# Designing an antibody against an HK97 gp10 family phage protein

The target, an HK97 gp10 family phage protein from Rhodospirillales: MMSALDKLKLSEKTRRAVAATPEGRLRHKLVEAINQQIAAAEAMQKGEGFEIRRKRWTKDGEGNKTLQDRLVKFRPWYWQEANGAFMLEVRYGNKIVEIKPKKTAIEIGDVAELVPTLTLVRDAVVAGELDKQLAAMKGRFGKKLA

The starting antibody Fv, numbered sequentially along each chain (H: heavy, L: light; target residues take no prefix): VH: QVQLKESGPGLVAPSQSLSITCTVSGFSLTSHSVNWVRQPPGKGLEWLGMITGNGNTNYNSALKSRLSISKDNSKSQVFLKMNSLHTDDTARYYCARRYAGSLDYWGQGTTLTVSS VL: DIQMTQSPASLSASVGETVTITCRASGNIHFKVAWYQQKQGKSPQLLVYYADILADGVPSRFSGSGSGTQYSLKINSLQPEDFGSYYCQHHTIDTYTFGGGTKLEIK

Folding the sequences together gives this model.
Amino acid sequence: MMSALDKLKLSEKTRRAVAATPEGRLRHKLVEAINQQIAAAEAMQKGEGFEIRRKRWTKDGEGNKTLQDRLVKFRPWYWQEANGAFMLEVRYGNKIVEIKPKKTAIEIGDVAELVPTLTLVRDAVVAGELDKQLAAMKGRFGKKLA
Amino acid sequence: QVQLKESGPGLVAPSQSLSITCTVSGFSLTSHSVNWVRQPPGKGLEWLGMITGNGNTNYNSALKSRLSISKDNSKSQVFLKMNSLHTDDTARYYCARRYAGSLDYWGQGTTLTVSS
Amino acid sequence: DIQMTQSPASLSASVGETVTITCRASGNIHFKVAWYQQKQGKSPQLLVYYADILADGVPSRFSGSGSGTQYSLKINSLQPEDFGSYYCQHHTIDTYTFGGGTKLEIK
């Protein structure tokens, strides 16, 4: 049986994305996460809810697959200490970024300082100031010591 | 719009106590720290102390024994009290809001004269 | 406990000149410095925060710089409205320390 594909003029060429550098990909992922934290912090300060939705294939009651928005649990990087002061951790995926050696937490204070502090972190990421920390997290050191 | 305005007695005798009120608008006292700063005539700025959104205070160590800062969040008012006034306490007294680590909005200030 | 030493204490300059005011901290303050302008009879106004970020509405002829223990405010092409007093200020989470101030006068 002759395939309709045999009638096409095929090529070995591949569609290349406009190349983000390896550093740019790491930065982009972190910047998007920071933007999410900023949006959540702004909503919290306004007394509003915050939701993240992702499109996922789901089945309806008739078994048909449809692309639907699904809620994803938001996990804040910030929390309050017993005295009420805010603290912040920067995360890359499920790992905590060490801003300096053994320094993972950032002191915030008042809730109003949260967005400006996240903005400073985002600016540092864009400028490449965390590239070394991000690169180290991609290649886990623990595997090499085994 | 963010605004701060100080009000106080103007003239007070030595050894008495000062009470100045900072009334704020355009932001919540539960979300921002407020700071007190004074300026003697012809002199520089001197930080006096602060109160955080959660009500924690910290003071200039040289003046700590004479200072008390408190607030009423529902009235949008911050209070500065200073005991045992000297003529050296004559100054313009400001309240200012903390944002991004700095003092982004200041009141117009109120002048205190300590004189017999 | 950080001391801020601001210099010069006074400065005379003409319109159109460029001036630089310096603050030296007794220890590393990690860019936690702001600069304020105070015109005669007025409240201080924020110019620069985190060493080099201009506050909203501040003309681009103002710039901040520095690192470690030494920080500067530069004013290019002075305008008549720039004369007044200038203060640096270091902050922590719960304290503030001002420099002694610089009075900028017309020559």
């Amino acid at each position: 049986m002759m395939s309709a594909l045999d009638k096409l003029k095929l090529s070995e060429k591949t569609r290349r994305a406009v190349a983000a550098t390896p550093e740019g990909r790491l930065r982009h992922k972190l910047v998007e996460a920071i933007n999410q934290q900023i949006a959540a912090a702004e909503a919290m300060q306004k007394g509003e809810g915050f939701e993240i939705r992702r499109k996922r294939w789901t089945k309806d009651g008739e078994g048909n697959k449809t692309l639907q928005d699904r809620l994803v649990k938001f996990r804040p990087w910030y929390w309050q200490e017993a005295n009420g002061a805010f603290m912040l951790e920067v995360r890359y995926g499920n790992k905590i970024v060490e801003i300096k050696p053994k320094k993972t937490a950032i002191e915030i204070g008042d809730v109003a300082e949260l967005v400006p502090t996240l903005t400073l972190v985002r600016d540092a990421v864009v400028a490449g100031e965390l590239d070394k920390q991000l690169a180290a997290m991609k290649g886990r050191f623990g595997k090499k010591l085994a | 719009q963010v605004q701060l305005k100080e009000s106080g007695p103007g003239l007070v005798a030595p050894s008495q106590s000062l009470s100045i009120t900072c009334t704020v608008s355009g932001f919540s006292l539960t979300s921002h720290s407020v700071n007190w700063v004074r300026q003697p005539p012809g002199k520089g700025l001197e930080w006096l102390g602060m109160i955080t959104g959660n009500g924690n205070t910290n003071y200039n160590s040289a003046l700590k024994s004479r200072l008390s800062i408190s607030k009423d969040n529902s009235k949008s008012q911050v209070f500065l009290k200073m005991n045992s006034l000297h003529t050296d306490d004559t100054a313009r007294y400001y309240c200012a809001r903390r944002y991004a680590g700095s003092l982004d909005y200041w009141g117009q200030g109120t002048t205190l004269t300590v004189s017999s | 406990d950080i001391q801020m030493t601001q210099s010069p204490a006074s400065l005379s300059a003409s319109v159109g000149e460029t001036v630089t005011i310096t603050c030296r901290a007794s220890g590393n303050i990690h860019f936690k410095v702001a600069w304020y302008q105070q015109k005669q009879g007025k409240s201080p106004q924020l110019l620069v925060y985190y060493a080099d970020i201009l506050a909203d509405g501040v003309p681009s002829r103002f710039s901040g710089s520095g690192s470690g223990t030494q920080y500067s405010l530069k004013i290019n092409s002075l305008q008549p409205e720039d004369f007044g007093s200038y203060y640096c200020q270091h902050h922590t989470i719960d304290t503030y320390t001002f420099g002694g101030g610089t009075k900028l006068e017309i020559k």

All structures and binding effects here are computed predictions, not measurements.

## The heavy-chain loops around D110 and E113

Does H:S33→A + H:G53→L + H:A100→T improve complementarity with the target?

Result: No, predicted binding worsens sharply, and no reliable complex emerges. In the starting design, H:S33 and the H:G53 backbone hydrogen-bond to D110, while H:A100 bonds to E113 through its backbone and rests against P116. Alanine removes a hydroxyl, and the two larger side chains may crowd these close contacts.

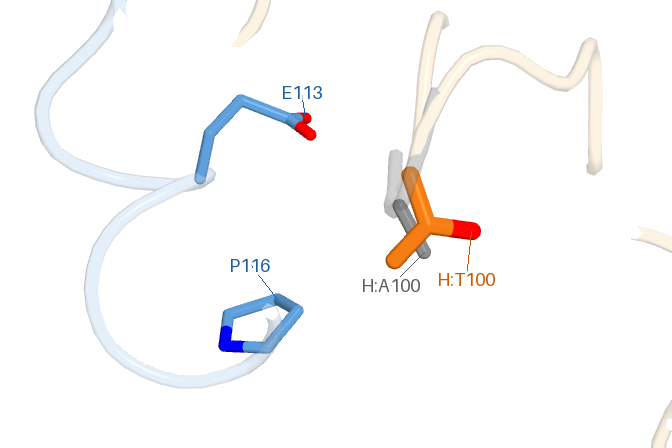
H:A100→T is overlaid on the parent pose near E113 and P116, with the old side chain gray, the new one orange and target residues blue. Each close-up shows one of several predicted models, with close polar atoms joined by dashes; the description keeps to bonds found in a majority of the models.

Does the H:S31→W + H:S33→K + H:T52→L variant hold the target more tightly?

Result: Seemingly not; its predicted grip is far looser, with no dependable pose. In the parent, H:S31 makes a backbone hydrogen bond with A112, and H:T52 only grazes D110. Lysine complements D110 in charge but may be too long to replace serine there.

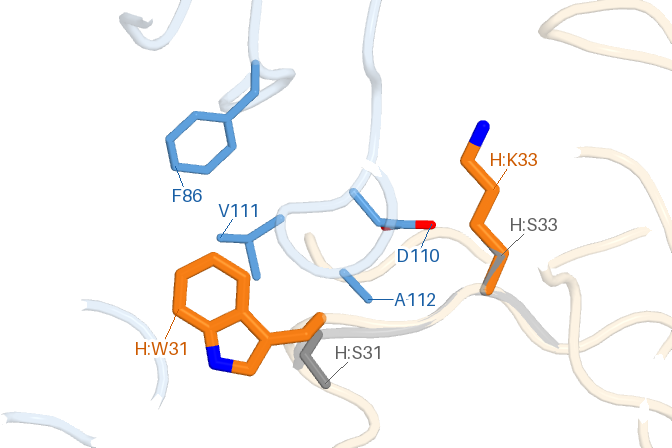
H:S31→W and H:S33→K are overlaid on the parent pose beside F86, D110, V111 and A112.

Suppose someone swapped in H:H32→A + H:R98→N. Would that be an upgrade for binding?

Result: No, a large predicted downgrade, leaving the binding position uncertain. The edits shorten side chains lying against A112 and E113, respectively, and remove a positive charge from beside an acidic patch. Either loss could matter.

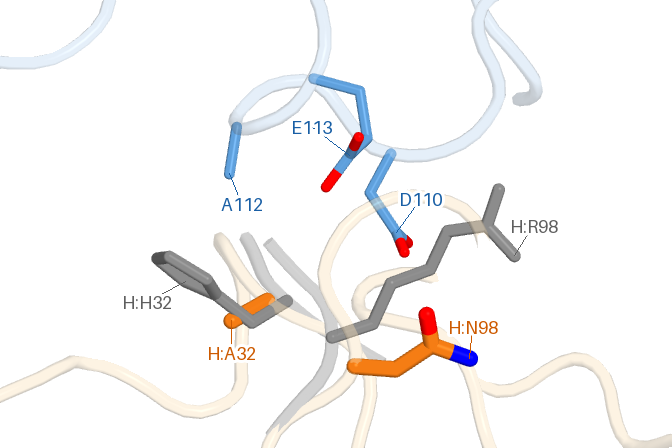
H:H32→A and H:R98→N are overlaid on the parent pose near D110, A112 and E113.

Does H:N54→L + H:Y99→W + H:G101→R improve the fit?

Result: Yes, predicted binding improves, and this candidate becomes the parent sequence. H:L54 trades a hydrogen bond to the G84 backbone for packing across G84 and A85. H:W99 covers P116, as tyrosine did. H:R101 keeps glycine's backbone bond to E113, adds a salt bridge and packing there, and hydrogen-bonds to the E107 and I108 backbones. Meanwhile, H:R98 leaves E113 for a salt bridge with D110. Pairing arginines with these acidic residues plausibly helps, though no edit is isolated.

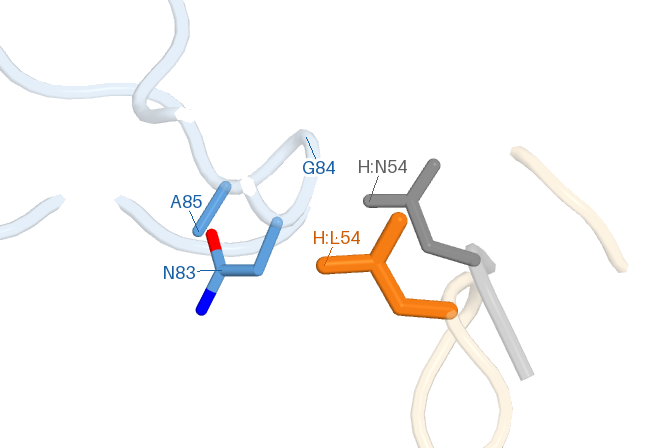
H:N54→L is shown with N83, G84 and A85.

## The contacts at V111 and P116

Does the H:S31→T + H:T52→Y + H:W99→H variant grip more tightly?

Result: Seemingly not; its predicted grip loosens. H:T31 keeps the A112 bond and adds contact with V111, H:Y52 still only brushes D110, and L:I93 picks up E107. H:H99 stays against P116, where its smaller, more polar ring may suit proline less well, but the contacts show no clear cause.

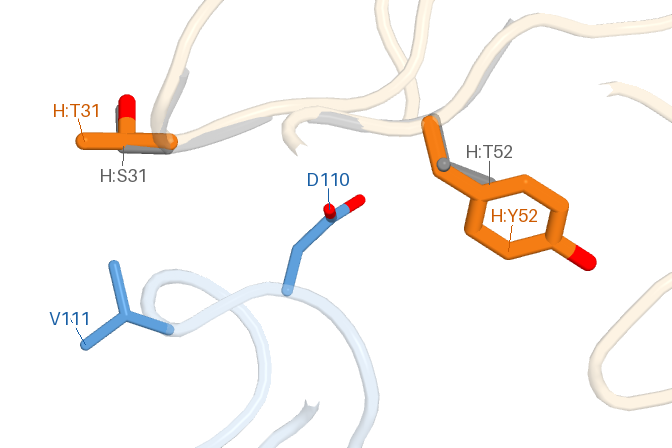
H:S31→T and H:T52→Y are shown with D110 and V111.

Would H:W99→Y + H:R101→G be an upgrade?

Result: No, a large predicted downgrade. H:Y99 lies against E113 instead of P116, and H:G101 loses arginine's hydrogen bonds and salt bridge. The antibody shifts, gaining contacts at A82, N83 and A85 but losing the H:G53 bond to D110, H:L54 packing on A85 and H:A100 packing on P116. Undoing these two edits suggests that the pair matters, without separating their roles.

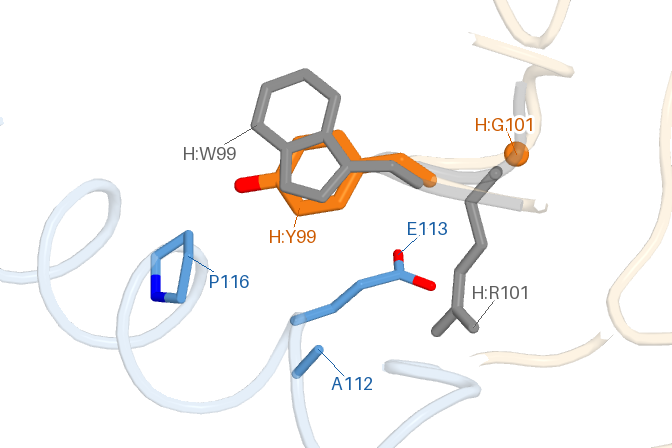
H:R101→G and H:W99→Y are shown near A112, E113 and P116, with the parent overlaid on the new pose.

## The acidic patch

Does H:S33→D + H:G53→F + H:A100→L improve complementarity?

Result: No, computed binding is much worse, and no trustworthy pose is found. Aspartate replaces a hydrogen-bond partner of D110 with a like charge, which probably repels it. Phenylalanine and leucine also add bulk where the backbone approaches D110 and E113.

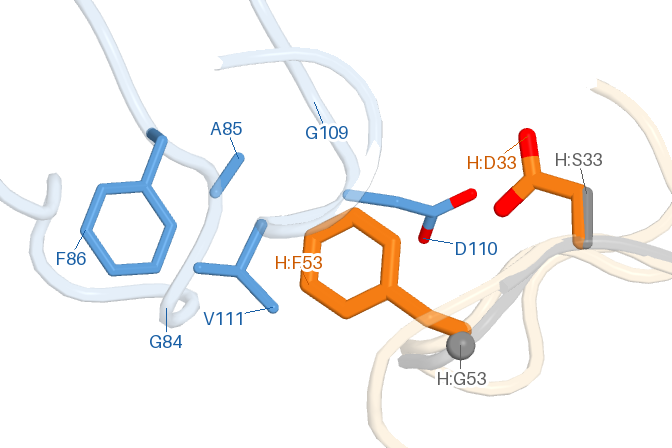
H:G53→F and H:S33→D are overlaid on the parent pose beside G84–F86 and G109–V111.

Does the H:S33→G + H:R98→F + H:R101→Q variant hold on more tightly?

Result: Seemingly not; the predicted grip weakens greatly, and the antibody cannot be placed reliably. The edits remove the serine hydroxyl at D110 and the charges behind both salt bridges. Glutamine can donate hydrogen bonds but cannot balance the charge of E113.

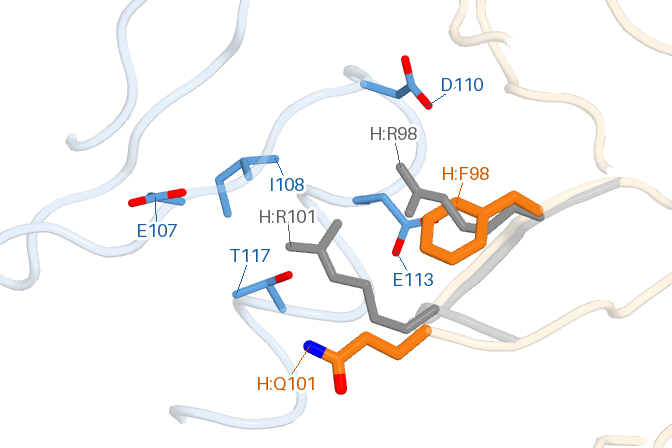
H:R101→Q and H:R98→F are overlaid on the parent pose near E107, I108, D110, E113 and T117.

Suppose someone swapped in H:R98→W + L:I53→K. Would binding benefit?

Result: No, this is a steep predicted downgrade with no convincing complex. Tryptophan cannot reproduce the salt bridge to D110. Since L:I53 only skims L120 and D123, losing the arginine seems the likelier cause, though lysine may contribute.

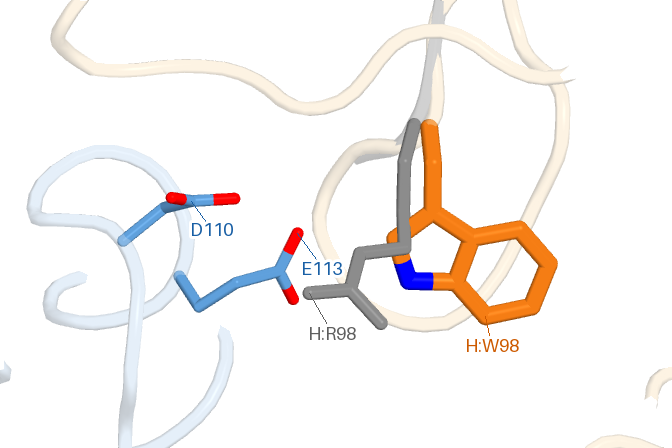
H:R98→W is overlaid on the parent pose beside D110 and E113.

## The edges of the site

Does H:G53→Y + H:R101→M + L:Y50→R improve the fit?

Result: No, predicted binding worsens as the pose shifts. H:Y53 exchanges the backbone bond to D110 for hydrogen bonds to Q80 and the G84 backbone, and packs against G84, F86, D110 and V111. H:M101 makes only glancing contact with E107–G109 and E113, and L:R50 leaves L120 to brush E107. Additions elsewhere include a salt bridge from L:K32 to E107, but H:L54 loses A85 and H:A100 loses P116. The new contacts apparently cannot replace the old network.

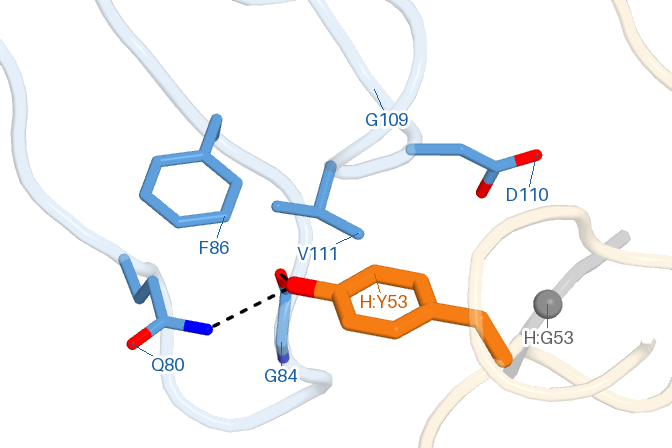
H:G53→Y is shown with Q80, G84, F86 and G109–V111.

Does the H:S31→Y + L:I53→G variant hold the target more firmly?

Result: Seemingly not; its modelled grip loosens. H:Y31 retains the A112 bond, lies against Q45 and V111, and hydrogen-bonds to the M44 backbone. L:G53 gives up a faint contact. Elsewhere, H:L54 loses A85 and H:R101 loses its E113 salt bridge, which may outweigh the gains at the edge.

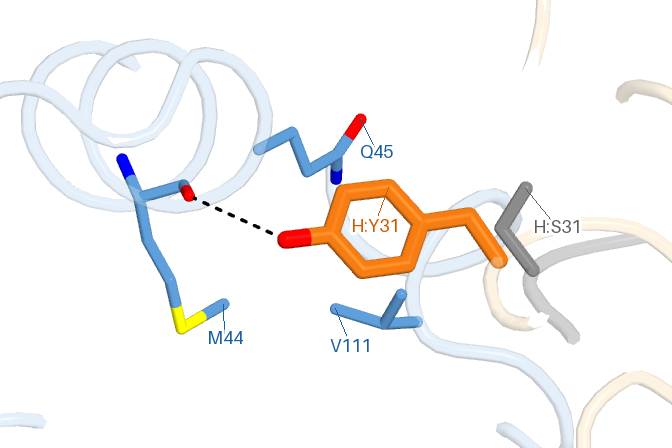
H:S31→Y is shown with M44, Q45 and V111.

Would swapping in H:S31→H + H:L54→F be an upgrade?

Result: Yes, a predicted upgrade, and this candidate becomes the parent sequence. H:H31 keeps the A112 bond and adds packing against Q45 and V111. H:F54 extends leucine's coverage of G84 and A85 to N83, G109 and D110, and L:I93 gains contact with E107. A flat ring plausibly suits this patch, where glycines leave the backbone accessible. Either edit, or both, could supply the gain.

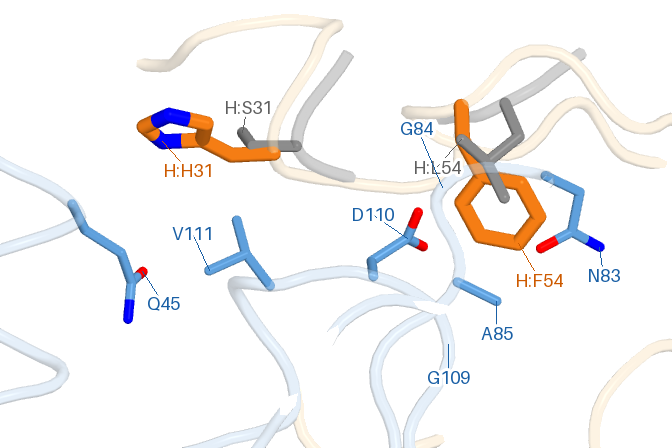
H:L54→F and H:S31→H are shown with Q45, N83–A85 and G109–V111.

## The surfaces around A112, G84 and L120

Does H:H32→S + L:I53→G improve complementarity?

Result: No, predicted binding falls steeply, with no dependable pose. Serine removes the ring resting on A112, while glycine removes a light touch on L120. L:I53→G still allowed a pose earlier, so suspicion falls mainly on losing H:H32.

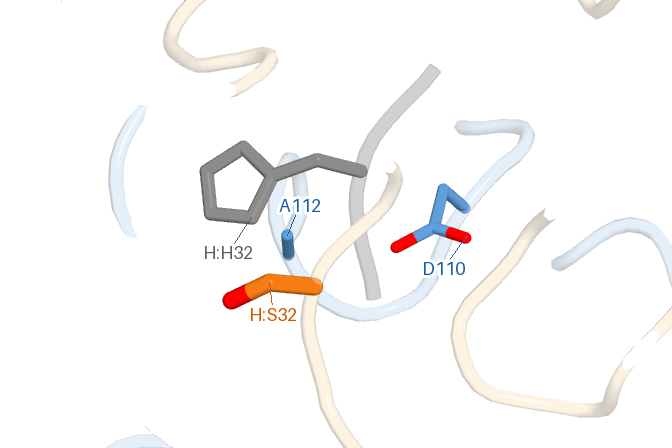
H:H32→S is overlaid on the parent pose near D110 and A112.

Does the H:F54→Y + L:Y50→R + L:I53→S variant grip more tightly?

Result: Seemingly not; its predicted grip stays similar, and the parent is kept. H:Y54 covers the same residues as phenylalanine, with no new hydrogen bond. L:R50 maintains contact with L120 and bonds to the P116 backbone. L:S53 has no lasting target contact, and H:R101 loses its packing against E113. Small gains and losses may cancel.

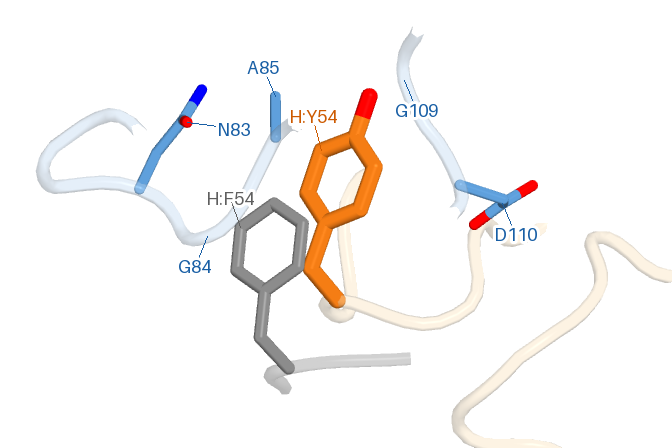
H:F54→Y is shown with N83–A85, G109 and D110.

Suppose someone swapped in H:S33→R + H:W99→D + L:I93→L. Would that help binding?

Result: No, it is a large predicted downgrade without a reliable complex. Arginine may be too long for serine's place at D110. Aspartate removes the ring over P116 and brings negative charge near E113, while leucine reshapes the side chain that meets E107.

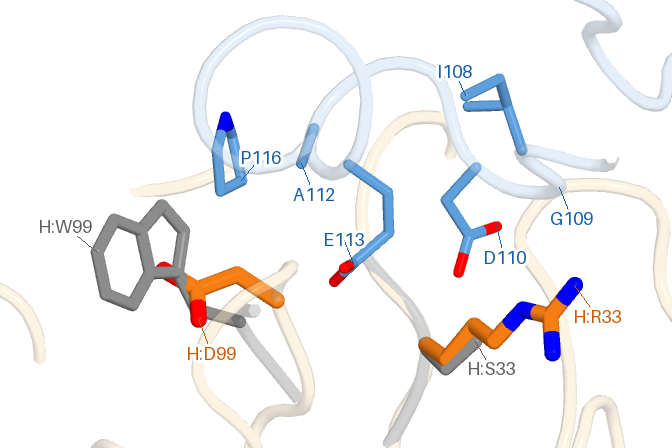
H:S33→R and H:W99→D are overlaid on the parent pose near I108–D110, A112, E113 and P116.

## What the target wants from a binder

The best design carries H:S31→H + H:N54→F + H:Y99→W + H:G101→R. It is predicted to bind better than the start, with a confidently modelled interface.

Its sequence: VH: QVQLKESGPGLVAPSQSLSITCTVSGFSLTHHSVNWVRQPPGKGLEWLGMITGFGNTNYNSALKSRLSISKDNSKSQVFLKMNSLHTDDTARYYCARRWARSLDYWGQGTTLTVSS VL: DIQMTQSPASLSASVGETVTITCRASGNIHFKVAWYQQKQGKSPQLLVYYADILADGVPSRFSGSGSGTQYSLKINSLQPEDFGSYYCQHHTIDTYTFGGGTKLEIK

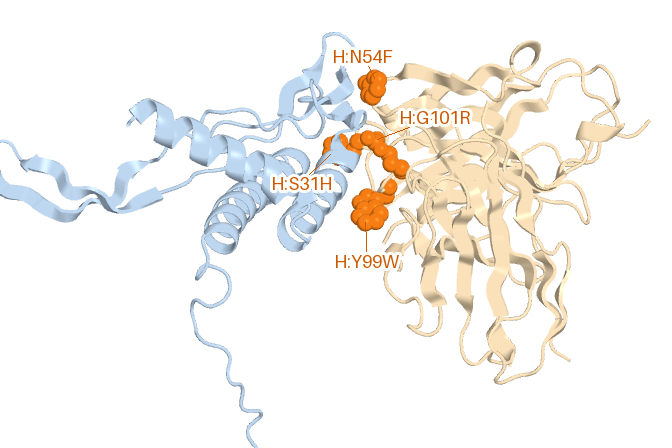
The whole final complex shows the target in pale blue, the binder in pale orange and the side chains that differ from the start as orange spheres.

The predictions favor a heavy-chain interface centered on D110 and E113. D110 takes hydrogen bonds from a small serine at H:33 and the backbone of H:G53. E113 pairs with arginine at H:101, which also reaches the E107 and I108 backbones. Arginine at H:98 appears worth keeping, although its D110 salt bridge is not evident in the best design.

Around this center, the predictions favor rings: histidine at H:31 against Q45 and V111, histidine at H:32 against A112, phenylalanine or tyrosine at H:54 over G84 and its neighbors, and tryptophan at H:99 beside a small H:A100 on P116. The light chain adds peripheral contacts, L:Y50 with L120 and L:I93 with E107.

The predictions disfavor replacing H:S33 or either arginine, shrinking H:H32, enlarging H:G53 or H:A100, and placing acidic side chains near the acidic patch. Because every candidate combines edits, these preferences are inferences. Added contacts appear most useful when the central hydrogen bonds and charge pairing survive.